The target was a VapC toxin family PIN domain ribonuclease from a Bryobacterales bacterium.

Target sequence: MVAVDTNVLVRFLVDDDPDQSRAARALFASEAVWIPKTVILETNWVLCSLFGLTDVEVARALSRLLSVENVQIEDSTAVGDALALVERGMELADALHLLSRPRDARFVSFDKQLVRRARRAGADRVEELR

Starting antibody Fv, numbered sequentially along each chain: VH: QVQLQESGPGLVAPSQSLSITCTVSGFSLTSGGVNWVRQPPGKGLEWLGMIKSDGTANYNSALKSRLSISKDNSKSQVFLKMNSLHTDDTARYYCARFSSPDKLYWGQGTTLTVSS VL: DIVLTQSPASLSASVGETVTITCRASGNLNNELAWYQQKQGKSPQLLVYYANNFGDGVPSRFSGSGSGTQYSLKINSLQPDDFGSYYCQHHGKDLKTFGGGTKLEIK

Structure prediction before any mutation:
Amino acid sequence: MVAVDTNVLVRFLVDDDPDQSRAARALFASEAVWIPKTVILETNWVLCSLFGLTDVEVARALSRLLSVENVQIEDSTAVGDALALVERGMELADALHLLSRPRDARFVSFDKQLVRRARRAGADRVEELR
Amino acid sequence: QVQLQESGPGLVAPSQSLSITCTVSGFSLTSGGVNWVRQPPGKGLEWLGMIKSDGTANYNSALKSRLSISKDNSKSQVFLKMNSLHTDDTARYYCARFSSPDKLYWGQGTTLTVSS
Amino acid sequence: DIVLTQSPASLSASVGETVTITCRASGNLNNELAWYQQKQGKSPQLLVYYANNFGDGVPSRFSGSGSGTQYSLKINSLQPDDFGSYYCQHHGKDLKTFGGGTKLEIK
């Protein structure tokens, strides 16, 4: 089993450097791959903010990793739920923070827009702190 | 290897329009976006906008009404258009793209002078 | 829109000194912040991405830190090659914003 960093995952998902993309695809084809939750978050930022892919395209690409038999994602239930919230208008960072909490915890934020987007997406126990 | 090169008119009169072309090589415009950045002489960097992989664009809010970014994927070209030029638009104009999270490629930039 | 306030605007320092440049944001950036170096007459170069990750080939004497609305770039043991201008930038989803810049001059 191998853990991969952000660059390896980015090359697996985006084919704009043929040699590195080939190496990344070969690794995923020959190994059991484990992906840290923090790599998922950083990959989303790279693809959306730096590479200029759309939020929905990136969320769907990352969600497909959850279905790959030889790929394991840290905290995969929370990651999958967070990616679903992105498709309903949340930022992935916010969704991951929210979904990583203990089951009964309240989530508190100074960020009005975070709270409003989370509630609109169907999340509960999200509160503004003043 | 990833390369970007800007080309533009150099000198334009006020109230006219600008068109600058960024020609790219070593990557596909469908696999990621391209940013436009300008720098007036002796001043700081200003982000103008970005065209995404799907051809949609985002713009600096202050300039949005005057800016248009488009591309031609088959020619590997990105186009920056700006209307209603003013002397304050005098700057060096760059295109730039990330090839990895830690590696950002810039063109050499092209200078635009807006003068009557 | 996010506003970045970069300080100081200019700074003079000697070789071997340690300097710190700050970038304050009008709202939480969630570590979506980069630092750039621009030497006279050259295109900008990426120093730091995602608040504290090194750009390609960046010497270890550079470091980024901070979170939320406050970020810093530290340069340990300043070298002659380090003078120039430094910019922070927020990489938002829809909008990207540069700080006003810091000019670092060698005494």

All structures and changes in binding were computed predictions, not measurements.

## Step 1: VH 52

Arginine in place of VH Lys52 increased predicted affinity and became the baseline, the design to beat. Both side chains lay against target Gly52, but arginine also hydrogen-bonded to the target backbone at Cys48 and Leu53. Its branched guanidinium group probably suited those carbonyls.

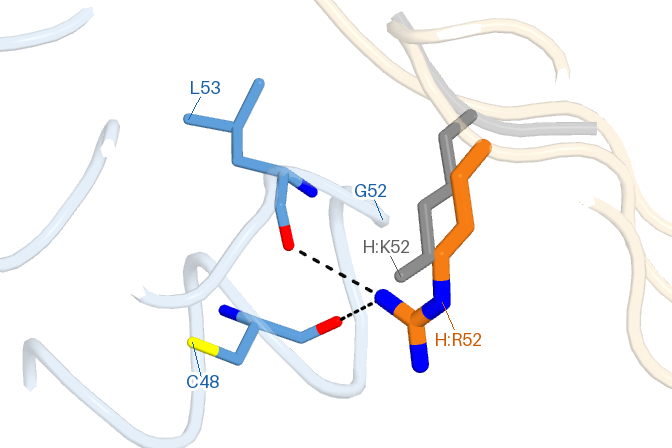
Arginine (orange) in place of VH Lys52 (gray), with target Cys48, Gly52 and Leu53 (blue). Dashes in these pictures mark polar contacts in a single prediction; some don't hold up in repeat predictions, and the text doesn't count them.

## Step 2: VH 29 and 98

Serine in place of VH Leu29 and tryptophan in place of VH Phe98 scored level with the baseline, which stood. VH Ser28 and Ser29 gained hydrogen bonds to target Asp16, while VH Arg52 lost its bond to target Cys48. Tryptophan reproduced phenylalanine's contacts.

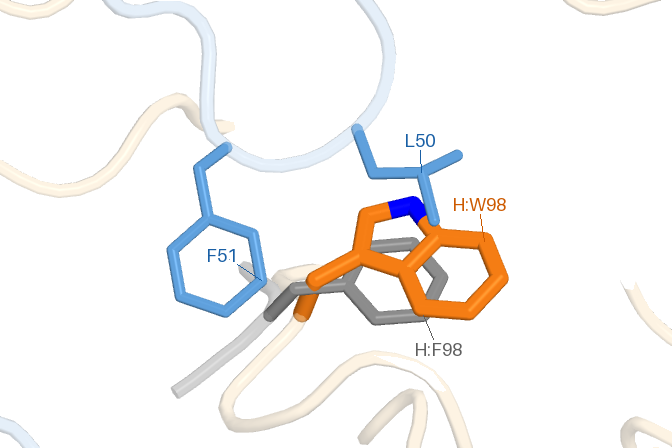
Tryptophan in place of VH Phe98, with target Leu50 and Phe51.

## Step 3: VH 32

Serine in place of VH Gly32 was predicted to be harmful and was dropped. Either residue only grazed target Phe51 and Leu53, so the damage may have been indirect: VH Arg97 lost its salt bridge to target Asp16, and VH Phe98 left target Phe51.

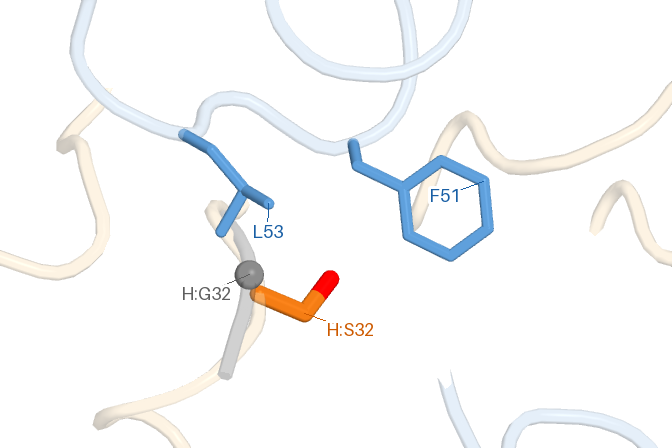
Serine in place of VH Gly32, with target Phe51 and Leu53.

## Step 4: VH 54 and 101

With glutamate in place of VH Asp54 and valine in place of VH Pro101, computed binding went down, and neither was kept. Glutamate preserved the contact with target Thr54. Valine lacked proline's hydrophobic contacts with target Val10 and Phe51, a possible but unisolated cause.

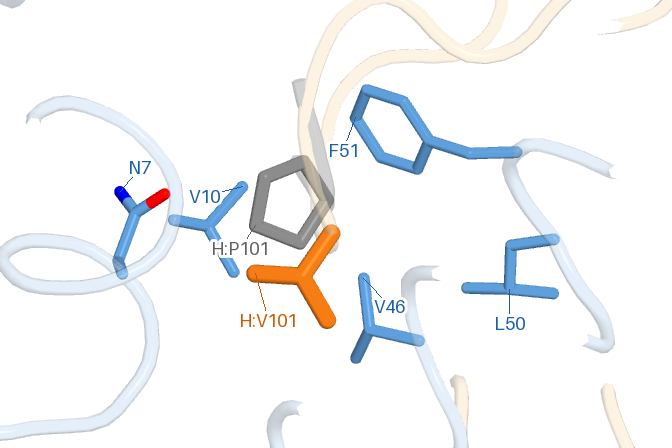
Valine in place of VH Pro101, with target Asn7, Val10, Val46 and Phe51.

## Step 5: VH 29 and VL 91

Serine in place of VH Leu29 and valine in place of VL His91 scored above the baseline, and both were carried forward. Valine gave up histidine's contact with target Leu50 but stayed against target Trp45, adding a hydrogen bond from its own backbone. The new serine made no lasting contact, although neighboring VH Ser28 bonded to the backbone of target Asp15. Neither substitution was tested alone.

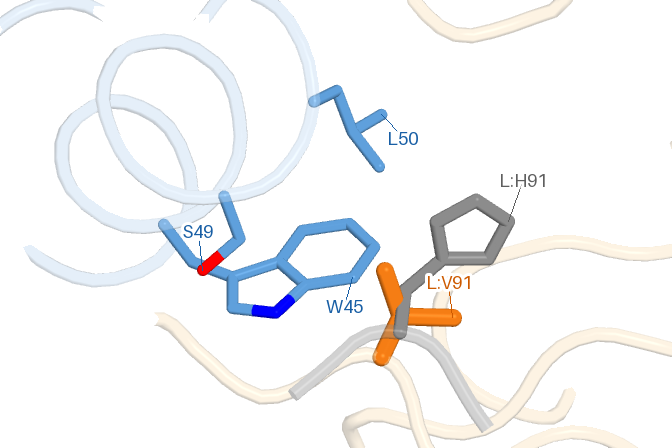
Valine in place of VL His91, with target Trp45, Ser49 and Leu50.

## Step 6: VH 32, 98, 100 and 101

VH received arginine in place of Gly32, tryptophan in place of Phe98, asparagine in place of Ser100 and isoleucine in place of Pro101. Predicted affinity held steady, and the baseline stayed. Arginine formed a salt bridge with target Asp16 but approached the positive target Arg11. That repulsion, with lost hydrogen bonds to target Asp15 and Leu53, may have offset the gains.

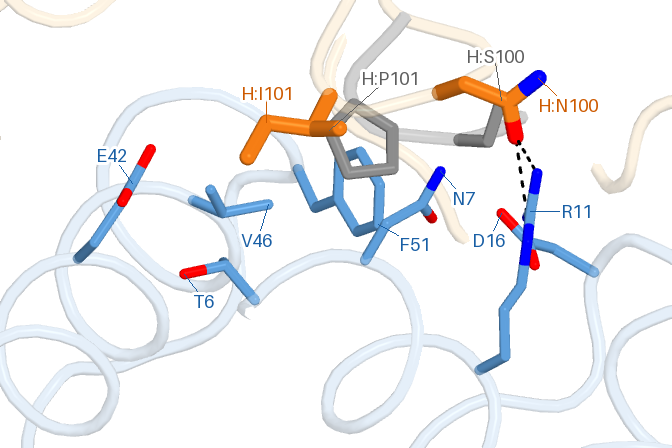
Isoleucine in place of VH Pro101 and asparagine in place of VH Ser100, with target Asn7, Arg11, Glu42 and Val46.

## Step 7: VH 98 and 101

Tryptophan in place of VH Phe98 and leucine in place of VH Pro101 decreased predicted affinity and were discarded. Both old residues had rested on target Phe51, and neither new one did. Leucine's added contacts with target Thr6 and Asn7 apparently could not compensate.

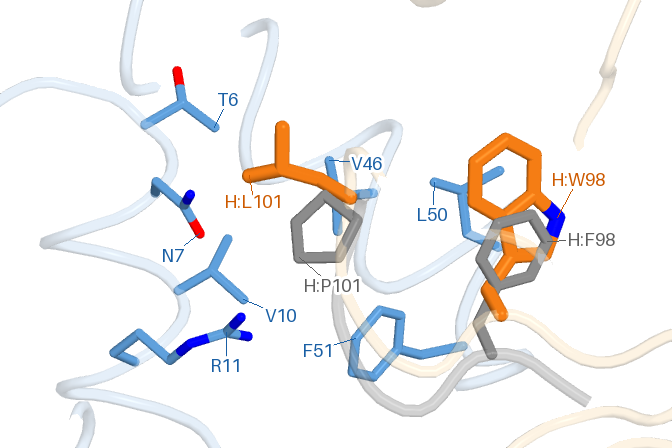
Leucine in place of VH Pro101 and tryptophan in place of VH Phe98, with target Val10, Val46, Leu50 and Phe51.

## Step 8: VH 52, 53 and 102, and VL 50

This step put histidine in place of VH Arg52, glycine in place of VH Ser53, tryptophan in place of VH Asp102 and aspartate in place of VL Tyr50. It scored far below the baseline and was abandoned. Glycine lost serine's hydrogen bonds to target Gly52 and Glu57, while aspartate set a negative charge beside target Glu42. These costs plausibly outweighed tryptophan's new packing on target Asn7, Val10 and Val46.

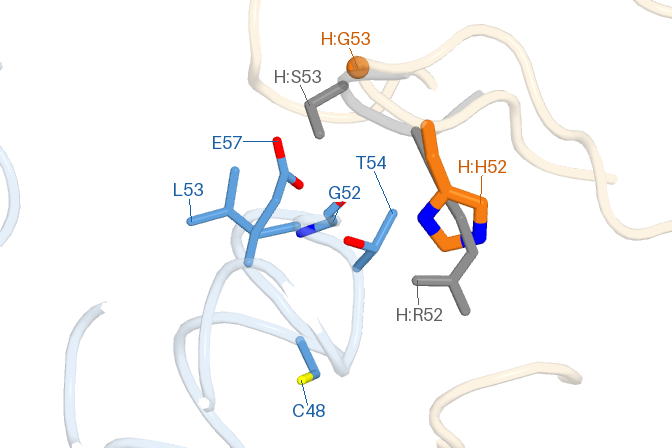
Histidine in place of VH Arg52 and glycine in place of VH Ser53, with target Gly52, Leu53 and Glu57.

## Step 9: VL 32 and 50

Phenylalanine in place of VL Glu32 and glutamine in place of VL Tyr50 were predicted to be harmless but were not adopted. Phenylalanine stayed against target Trp45. Glutamine traded tyrosine's packing for a hydrogen bond to target Glu42, while VL Asn53, Val91 and Lys93 lost hydrogen bonds.

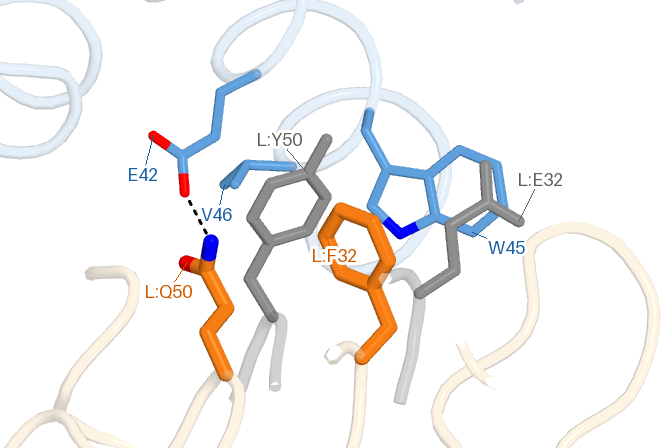
Glutamine in place of VL Tyr50 and phenylalanine in place of VL Glu32, with target Glu42 and Trp45.

## Step 10: VH 28

Tyrosine in place of VH Ser28 left computed binding about the same, so serine remained. A hydrogen bond to the backbone of target Asp15 gave way to packing against target Pro18, seemingly an even exchange.

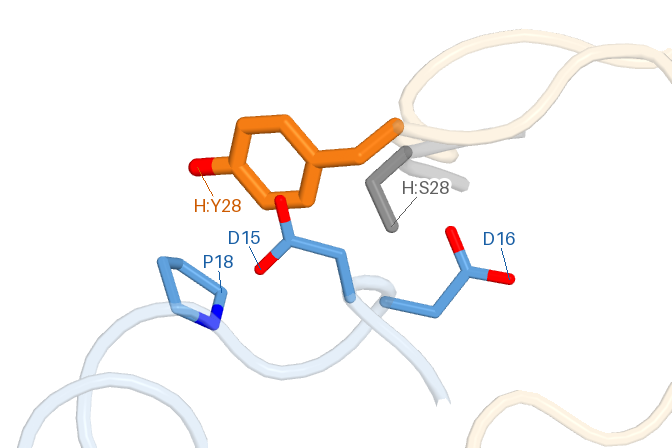
Tyrosine in place of VH Ser28, with target Asp15, Asp16 and Pro18.

## Step 11: VH 98

On its own, tryptophan in place of VH Phe98 scored level with the baseline and was not retained. Either ring covered target Leu50 and Phe51, suggesting that phenylalanine was already large enough for this hydrophobic patch.

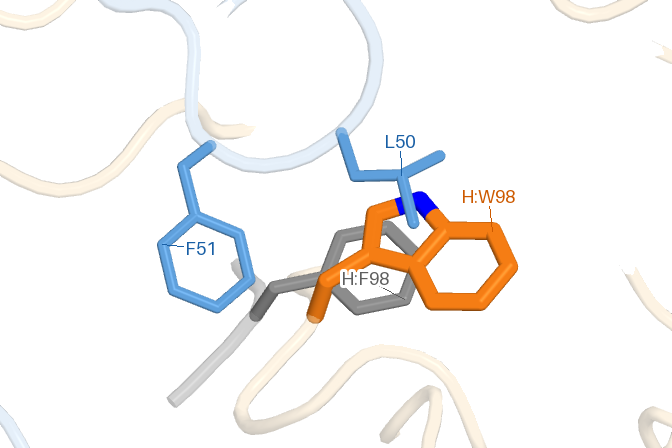
Tryptophan in place of VH Phe98, with target Leu50 and Phe51.

## Step 12: VH 32, 52 and 101, and VL 50

Asparagine in place of each of VH Gly32, VH Arg52 and VL Tyr50 came with isoleucine in place of VH Pro101. Computed binding went up, making this the baseline.

VH Asn32 settled against target Phe51, which glycine had only brushed. Isoleucine left target Val10 and Phe51 but kept Val46, reached Glu42 and Trp45, and bonded through its backbone to target Asn7. VH Asn52 stayed on target Gly52 without arginine's hydrogen bond, and VL Asn50 stayed on target Trp45. Isoleucine had brought no net gain in step 6, so the credit belonged to the set.

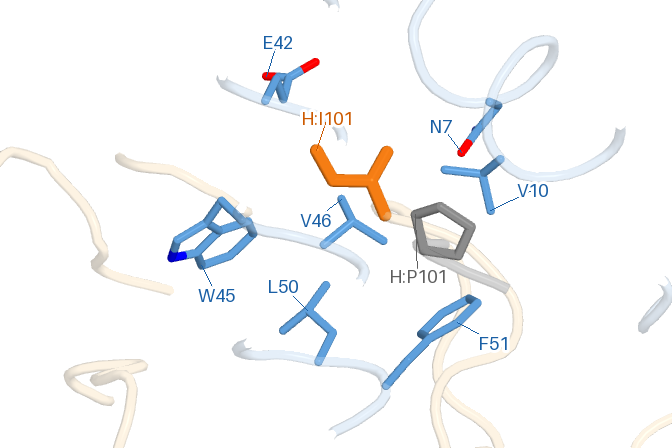
Isoleucine in place of VH Pro101, with target Asn7, Glu42, Trp45 and Val46.

## Step 13: VH 32 and 52, and VL 50 and 96

Next came phenylalanine in place of VH Asn32, lysine in place of VH Asn52, proline in place of VL Asn50 and glycine in place of VL Lys96. Predicted affinity decreased, and the baseline stood. Phenylalanine added contacts with target Val14, Asp16 and Leu53. However, proline lost touch with target Trp45, and glycine lacked VL Lys96's hydrogen bond to the backbone of target Ser49. The VL losses may have dominated.

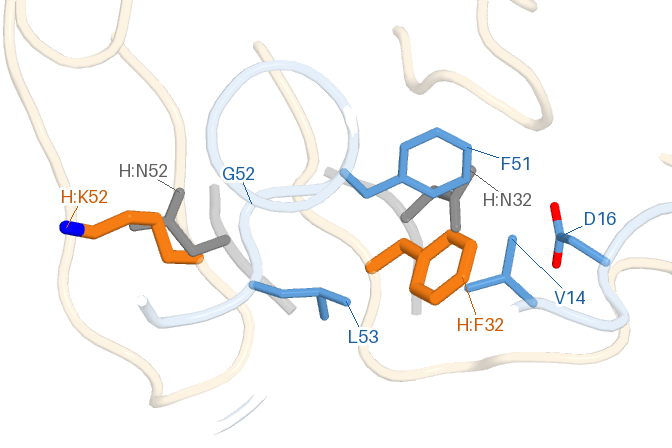
Phenylalanine in place of VH Asn32 and lysine in place of VH Asn52, with target Val14, Asp16, Phe51 and Gly52.

## Step 14: VH 53, 97 and 100, and VL 50

Tyrosine in place of VH Ser53, phenylalanine in place of VH Arg97, glycine in place of VH Ser100 and leucine in place of VL Asn50 were together predicted to be harmless; none was kept. Packing on target Leu53 and Trp45 survived, but arginine's salt bridge to target Asp16 vanished. The contacts did not explain why that loss was tolerated.

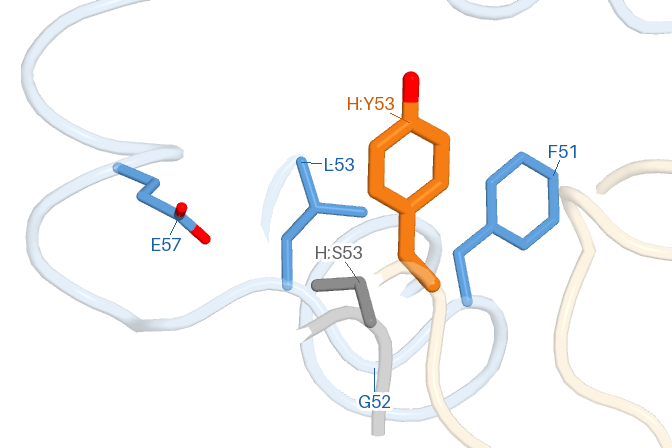
Tyrosine in place of VH Ser53, with target Phe51, Gly52 and Leu53.

## Step 15: VH 53

With leucine in place of VH Ser53, predicted affinity hardly moved, and serine stayed. The hydroxyl's hydrogen bond to target Gly52 disappeared, but backbone pairing with that residue and packing on target Leu53 persisted, suggesting that the hydroxyl was dispensable.

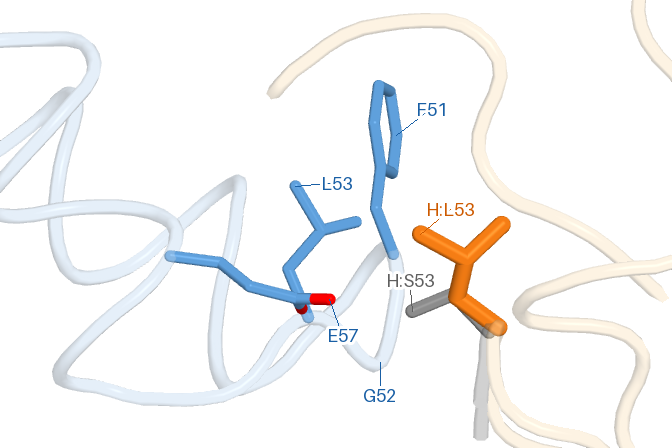
Leucine in place of VH Ser53, with target Gly52 and Leu53.

## Step 16: VH 28, 99 and 100, and VL 92

Threonine in place of VH Ser28, lysine in place of both VH Ser99 and Ser100, and alanine in place of VL Gly92 scored below the baseline and were rejected. VH Lys100 gained a salt bridge to target Asp17, but VH Lys99 lost serine's hydrogen bonds to target Arg11 and Asp16. Added charge may have been a poor exchange for those short, directed bonds.

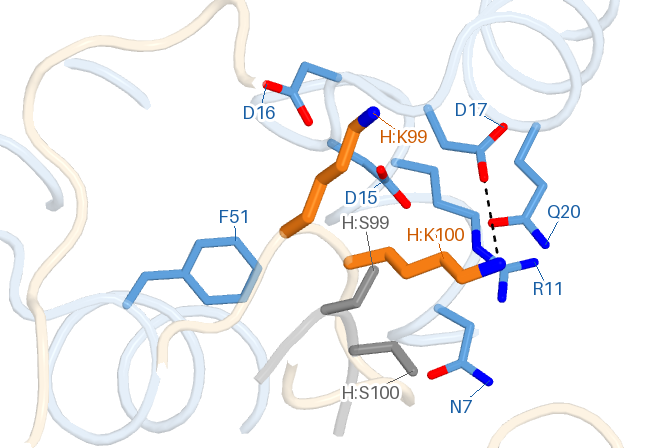
Lysine in place of VH Ser99 and Ser100, with target Arg11, Asp16 and Asp17.

## The final design and the target's preferences

The best design came from step 12 and scored far above the start, with a confidently predicted interface. It carried VH Ser29, Asn32, Asn52 and Ile101, with VL Asn50 and Val91.

Final sequence: VH: QVQLQESGPGLVAPSQSLSITCTVSGFSSTSNGVNWVRQPPGKGLEWLGMINSDGTANYNSALKSRLSISKDNSKSQVFLKMNSLHTDDTARYYCARFSSIDKLYWGQGTTLTVSS VL: DIVLTQSPASLSASVGETVTITCRASGNLNNELAWYQQKQGKSPQLLVYNANNFGDGVPSRFSGSGSGTQYSLKINSLQPDDFGSYYCQHVGKDLKTFGGGTKLEIK

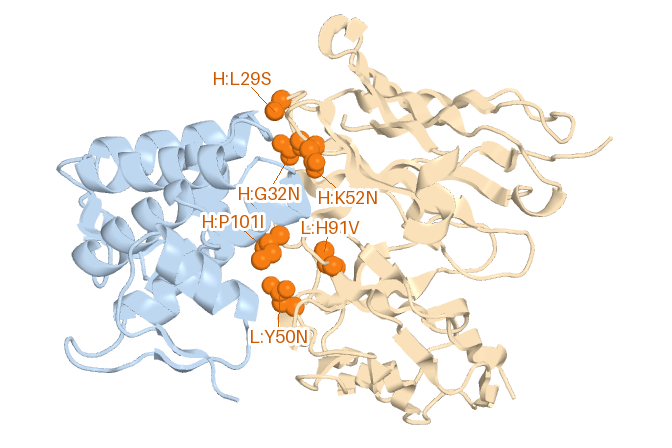
The final complex, with the target pale blue, the binder pale orange and side chains that differ from the start as orange spheres.

The predictions favored covering target Trp45, Val46, Leu50 and Phe51. An aromatic ring at VH 98 served there, alongside isoleucine at VH 101, valine at VL 91 and asparagines at VH 32 and VL 50, although these substitutions were supported only in combinations.

Around that patch, the favored design paired the backbones of VH Gly33 and Ser53 with target Phe51 and Gly52, and VH 53 tolerated larger side chains. Small polar VH Ser99 bonded to target Arg11 and Asp16, while VL Lys96 reached the backbone of target Ser49.

The predictions disfavored serine at VH 32. Less directly, they argued against uncovering target Phe51, placing an acid near target Glu42, using glycine at VH 53 or VL 96, and putting lysines at VH 99 and 100.